# Substitutions in a minibinder against a RusA family endodeoxyribonuclease

The target is a RusA family crossover junction endodeoxyribonuclease from Microbacteriaceae.

Target sequence: MTSITFRVDGVPVPQGSKKGFVVGKRAVLVDDNKDVLKPWRRKVAAASDIGHTFTGPVFVAAVFYMPRPLRPKFSLPGVKPDLDKLMRALGDGMTDGGLLADDSRIVSQFIHKRYASDSNPVGVRILVMEAGEES

Starting binder sequence: MLEVEVIFDLRGDLALQMYRVYLRFRRLIRRAKRRGNFRLAARLKNTLATVLENALDIVGGGEAYLKDGRRDGDKVTFIFRIPE

Every structure and outcome here comes from a computed model of the interface, and none is measured.

## 1. N46->D

Binder N46, on helix 2, hydrogen-bonds to target R114 through both backbone and side chain. What happens when its amide becomes an acid?

Prediction: The design ranks far better than the start and becomes the baseline. D46 keeps the backbone bond, forms a salt bridge with R114 and hydrogen-bonds to target H112. Elsewhere, target R125 trades a hydrogen bond with the backbone of binder L56 for a salt bridge with binder D57. Pairing acids with these arginines probably explains the gain.

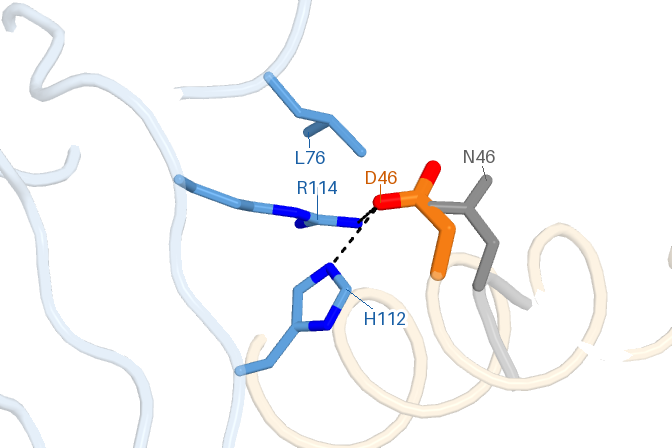
N46->D beside target L76, H112 and R114, with the old side chain gray, the new one orange and target residues blue. Dashes in these pictures mark polar contacts in a single prediction; the text goes by what most predictions agree on, which may be fewer bonds.

## 2. G62->S

Binder G62 lies in a loop and makes no lasting contact with the target. Can serine matter here?

Prediction: It brings a predicted gain, and S62 joins the baseline. Serine has no steady partner on the target either, so the contacts do not explain the result.

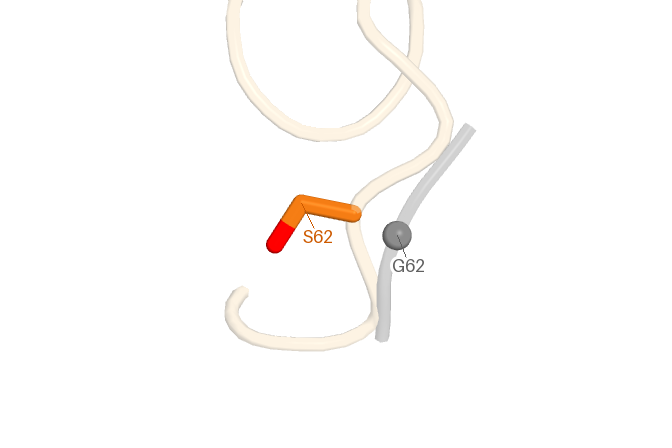
G62->S, with no target residue near enough to draw.

## 3. E53->M

On helix 2, binder E53 rests against target Y65, hydrogen-bonds to it and forms a salt bridge with target R114. How does an uncharged methionine fare?

Prediction: This design ranks far lower, so E53 stays. M53 lies against target V63 and R114, but the binder shifts and its D46 loses the bonds to target H112 and R114. Binder D57 gains a hydrogen bond to target N120. The charge at 53 may help hold the helix in place.

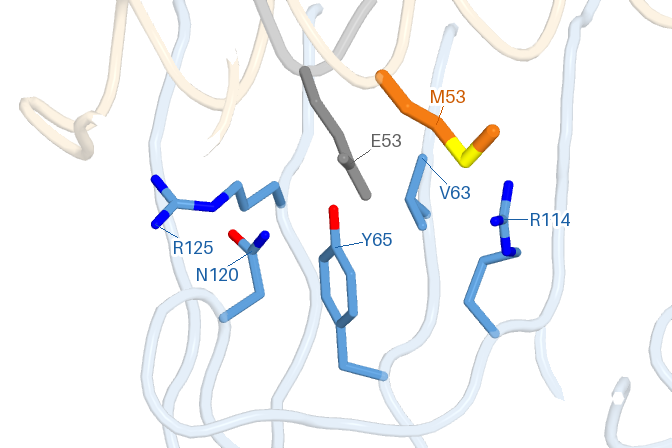
E53->M among target V63, Y65, R114, N120 and R125.

## 4. M18->F

Binder M18, on helix 1, leans on target L127. What does an aromatic ring do there?

Prediction: The design is predicted to bind better, and F18 is carried forward. The ring meets target F59, while binder A15 takes up contact with L127. Binder D46 and L52 also reach target L76 and A62, respectively. Phenylalanine plausibly fills this hydrophobic patch more fully.

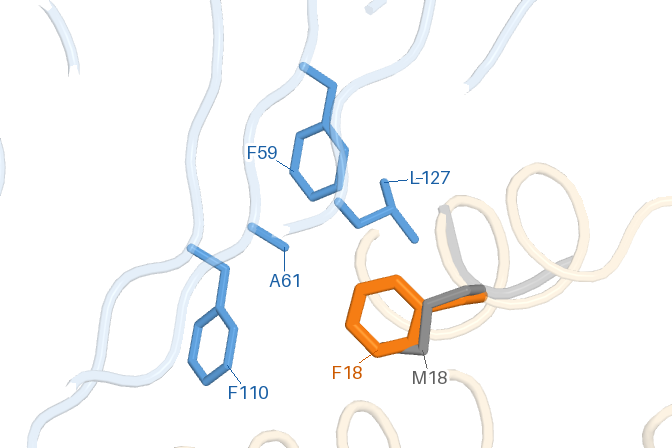
M18->F near target F59, A61, F110 and L127.

## 5. Y22->F

Binder Y22, on helix 1, sits against target F59 and F110 and hydrogen-bonds to target S108. What follows from removing its hydroxyl?

Prediction: The ranking hardly moves, and the baseline keeps Y22. F22 holds the aromatic contacts and adds target Q109 while losing the hydrogen bond, which suggests that the ring does most of the work.

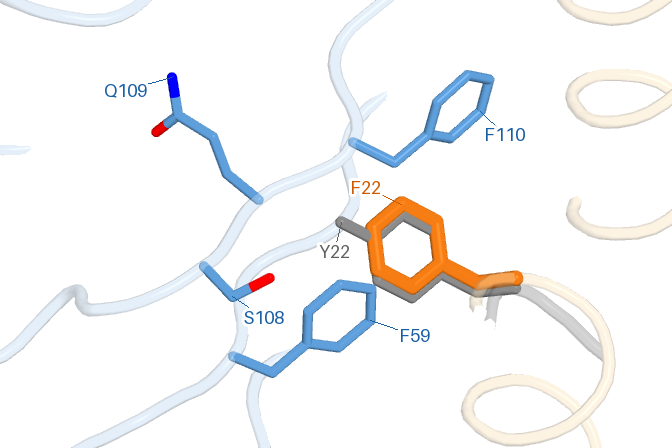
Y22->F with target F59, S108, Q109 and F110.

## 6. F18->L

Binder F18 contacts target F59. How does leucine, hydrophobic but smaller, compare?

Prediction: Leucine ranks worse, and F18 remains. L18 only grazes target L127, and the contacts that binder A15, D46 and L52 gained with F18 disappear. Reaching F59 seems to depend on the ring's size and shape.

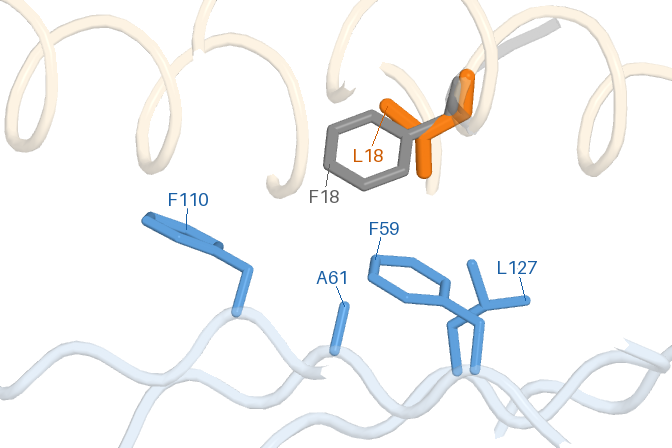
F18->L near target F59, A61, F110 and L127.

## 7. D57->Q

Binder D57, on helix 2, forms a salt bridge with target R125. What if it becomes a longer, neutral glutamine?

Prediction: A large predicted loss leaves D57 in the baseline. Q57 finds no stable contact with the target, so the missing charge pair is the likely cause.

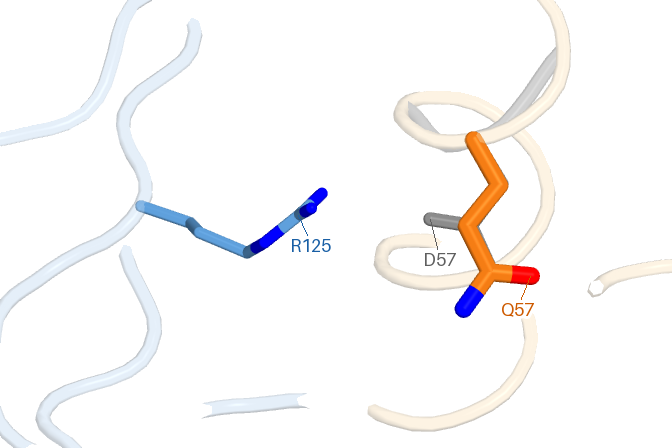
D57->Q beside target R125.

## 8. L16->V

Binder L16, on helix 1, just brushes target M129. Does shortening it to valine change anything?

Prediction: The two designs rank about level, and L16 is kept. V16 touches M129 just as lightly, so this position probably contributes little.

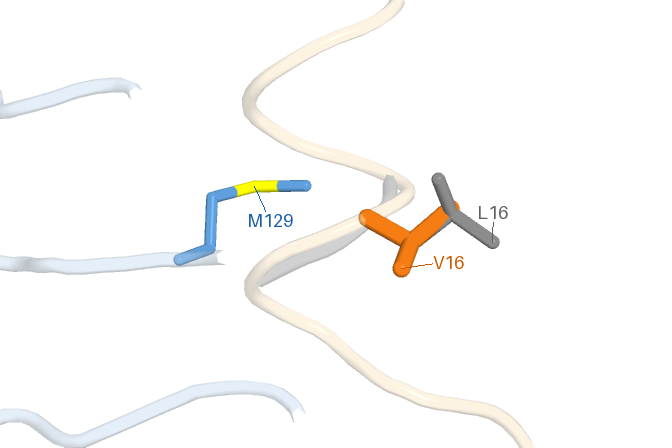
L16->V beside target M129.

## 9. E53->D

Binder E53 engages target Y65 and R114. What happens with the same charge on a side chain one carbon shorter?

Prediction: The design is predicted to bind worse and is set aside. D53 keeps the hydrogen bond and salt bridge and adds a bridge to target R125, but no longer rests against Y65. Binder A49 gains contact with R114, while binder L52 loses target A62 and F110. The shorter acid may reach its partners at the expense of nearby packing.

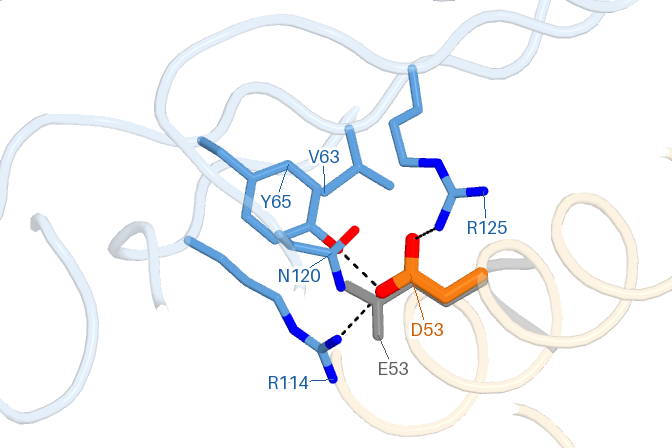
E53->D among target V63, Y65, R114, N120 and R125.

## 10. L56->F

Binder L56, on helix 2, lies against target T5 and R125. How does a bulkier phenylalanine do?

Prediction: There is no clear change, so L56 stays. F56 keeps those partners and extends to target I126 and L127. Binder L52 exchanges L127 for target V63, and binder E53 settles against target R114. The ring may largely redistribute packing that is already adequate.

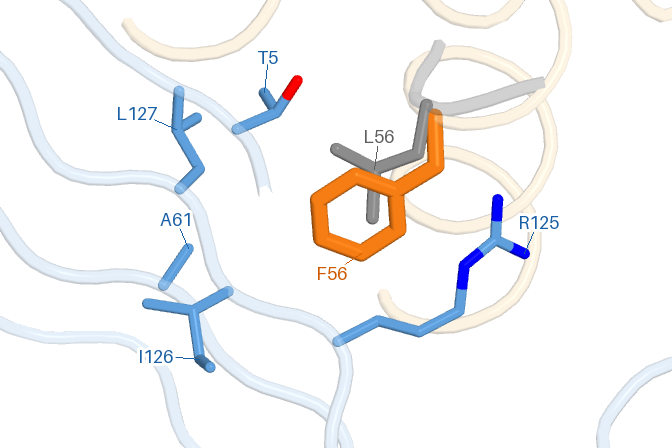
L56->F with target T5, A61, R125, I126 and L127.

## 11. D57->S

Binder D57 pairs with the positive charge of target R125. Where does a small, polar serine rank?

Prediction: It ranks lower than the baseline, which retains D57. S57 scarcely reaches R125, and binder A15 loses target L127. As with glutamine, losing the charge probably matters, though the contacts leave unclear why serine costs less.

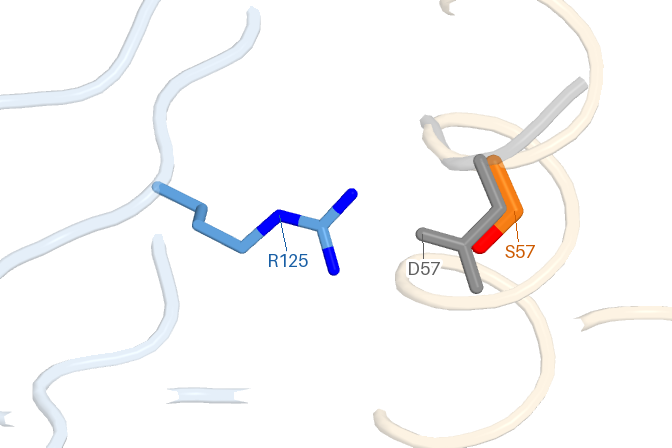
D57->S beside target R125.

## 12. L56->P

Binder L56 contacts target T5 and R125. What does proline do in its place?

Prediction: The design ranks far worse, and the baseline stands. The binder can no longer be placed reliably on the target, so no new contacts can be assigned. Proline lacks a backbone amide hydrogen and likely disrupts helix 2.

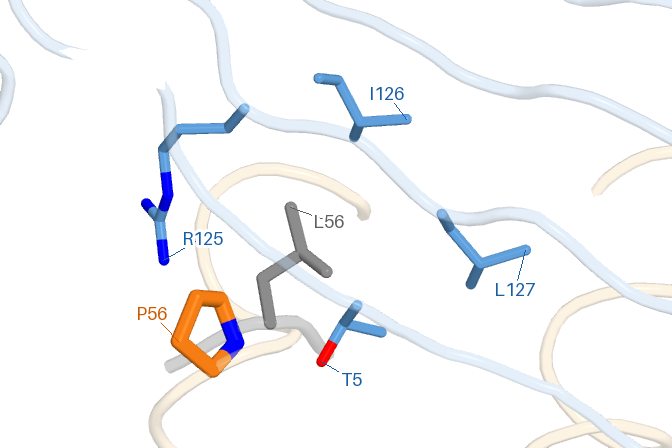
L56->P laid onto the baseline pose, with target T5, R125, I126 and L127.

## 13. L48->I

Binder L48, on helix 2, touches target F110. Does it matter where the side chain branches?

Prediction: The result is roughly a tie, and L48 is retained. I48 still meets F110. Binder K45 gains contact with F110 and binder A49 with target R114, while binder Y22 loses its bond to target S108 and binder L52 loses target A62 and F110. These changes may offset one another.

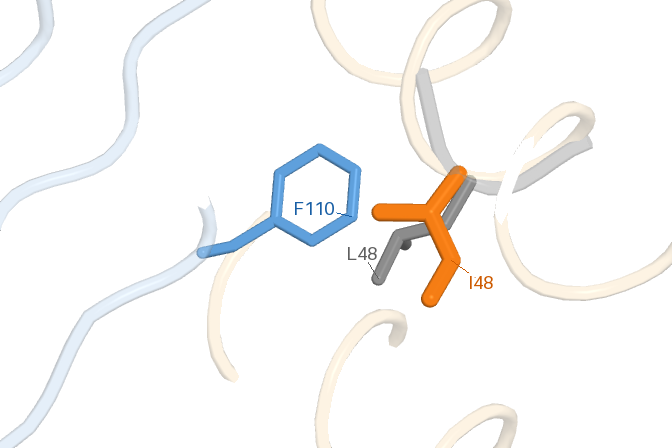
L48->I beside target F110.

## 14. E53->S

Binder E53 offers target Y65 packing and a hydrogen bond, and target R114 an opposite charge. How does a short hydroxyl side chain compare?

Prediction: The predicted loss is large, so E53 remains. S53 keeps only the hydrogen bond to Y65. Contacts rearrange elsewhere, with target L127 passing from binder A15 and L52 to binder F18, and binder D46 leaving target L76. The hydrogen bond apparently cannot replace glutamate's charge and reach.

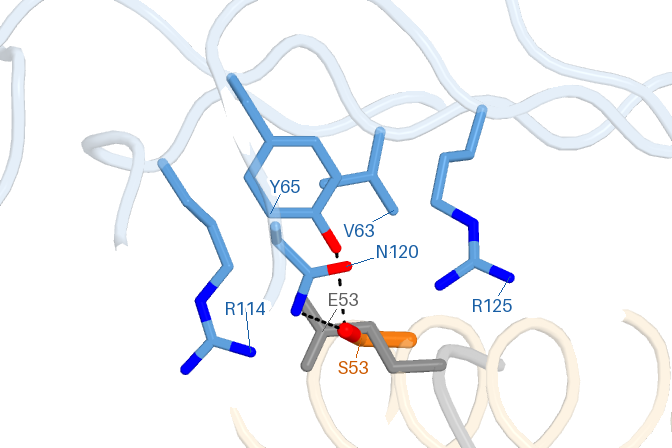
E53->S among target V63, Y65, R114, N120 and R125.

## 15. L16->Q

Binder L16 makes only glancing contact with target M129. What if it becomes polar glutamine?

Prediction: The ranking is essentially unchanged, and the substitution is not kept. Q16 sits more fully against M129, and binder F18 adds target L127. Taken with valine, this suggests a tolerant position at the interface's edge.

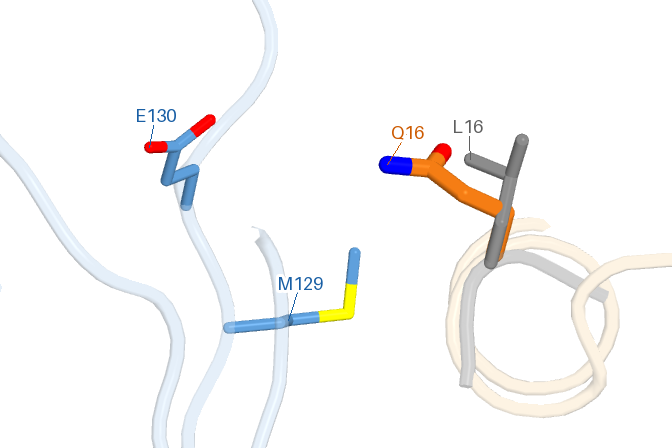
L16->Q near target M129 and E130.

## 16. E53->W

Binder E53 lies against the ring of target Y65 and pairs with target R114. How does tryptophan fare beside these residues?

Prediction: It ranks far lower and leaves the baseline unchanged. The model finds no dependable arrangement for the complex. Tryptophan removes the negative charge, and its bulk may also crowd the site.

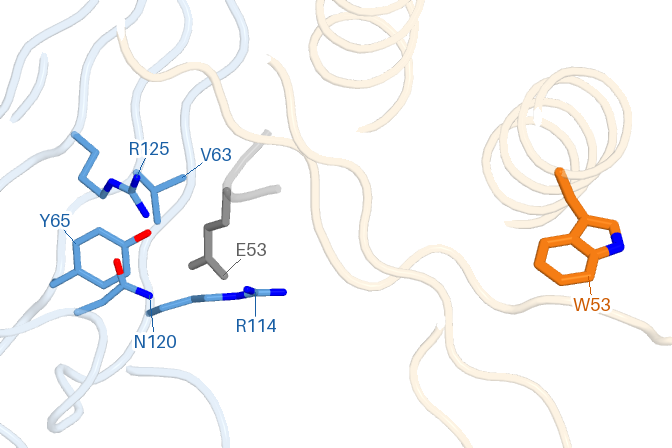
E53->W laid onto the baseline pose, with target V63, Y65, R114, N120 and R125.

## 17. Y19->K

Binder Y19, on helix 1, covers target F59 and M129. What comes of exchanging its ring for a flexible, positive lysine?

Prediction: The design is predicted to bind about equally well, and Y19 stays. K19 retains these contacts and hydrogen-bonds to target S135 and the backbone of target A131. Its long hydrocarbon stem probably stands in for the ring.

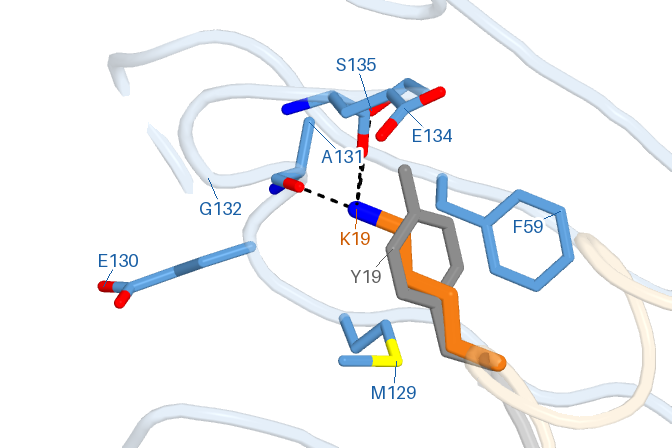
Y19->K with target residues including F59, M129, A131 and S135.

## 18. A49->I

Binder A49, on helix 2, touches target F110 and H112. What does a larger hydrophobic side chain bring?

Prediction: It brings a large predicted loss, and A49 is kept. I49 adds contact with target R114, but the binder moves. Its D46 loses target L76 and the hydrogen bond to H112, and its T50 loses a hydrogen bond to R114. Isoleucine seems to wedge apart surfaces that alanine lets meet.

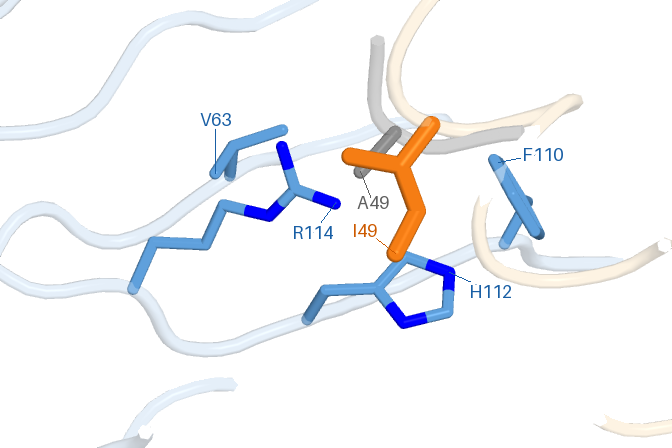
A49->I among target V63, F110, H112 and R114.

## What this target wants from a binder

The best design carries N46->D + G62->S + M18->F. It ranks far better than the start, and its interface is predicted with confidence.

Final binder sequence: MLEVEVIFDLRGDLALQFYRVYLRFRRLIRRAKRRGNFRLAARLKDTLATVLENALDIVGGSEAYLKDGRRDGDKVTFIFRIPE

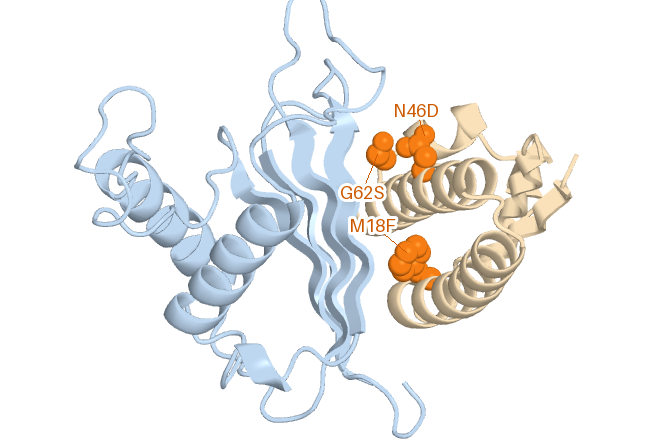
The whole final complex, with the target pale blue, the binder pale orange and the side chains changed by N46->D + G62->S + M18->F as orange spheres.

The predictions favor acids along binder helix 2: D46 facing target H112 and R114, E53 facing target Y65 and R114, and D57 facing target R125. Length also appears to count at binder position 53, where glutamate outranks aspartate.

Beside these charges, they favor hydrophobic cover for the target's strands. Binder position 18 does best with phenylalanine against target F59, and position 22 accepts tyrosine or phenylalanine against target F59 and F110. Binder L48, L52 and L56 extend this surface, although L52 is never varied. Binder positions 16 and 19 tolerate the substitutions tried, and serine is preferred to glycine at 62 for no evident reason.

The predictions argue against neutral side chains at binder positions 46, 53 and 57, leucine at 18, proline at 56, and added bulk at 49, where a small alanine fits against target F110 and H112.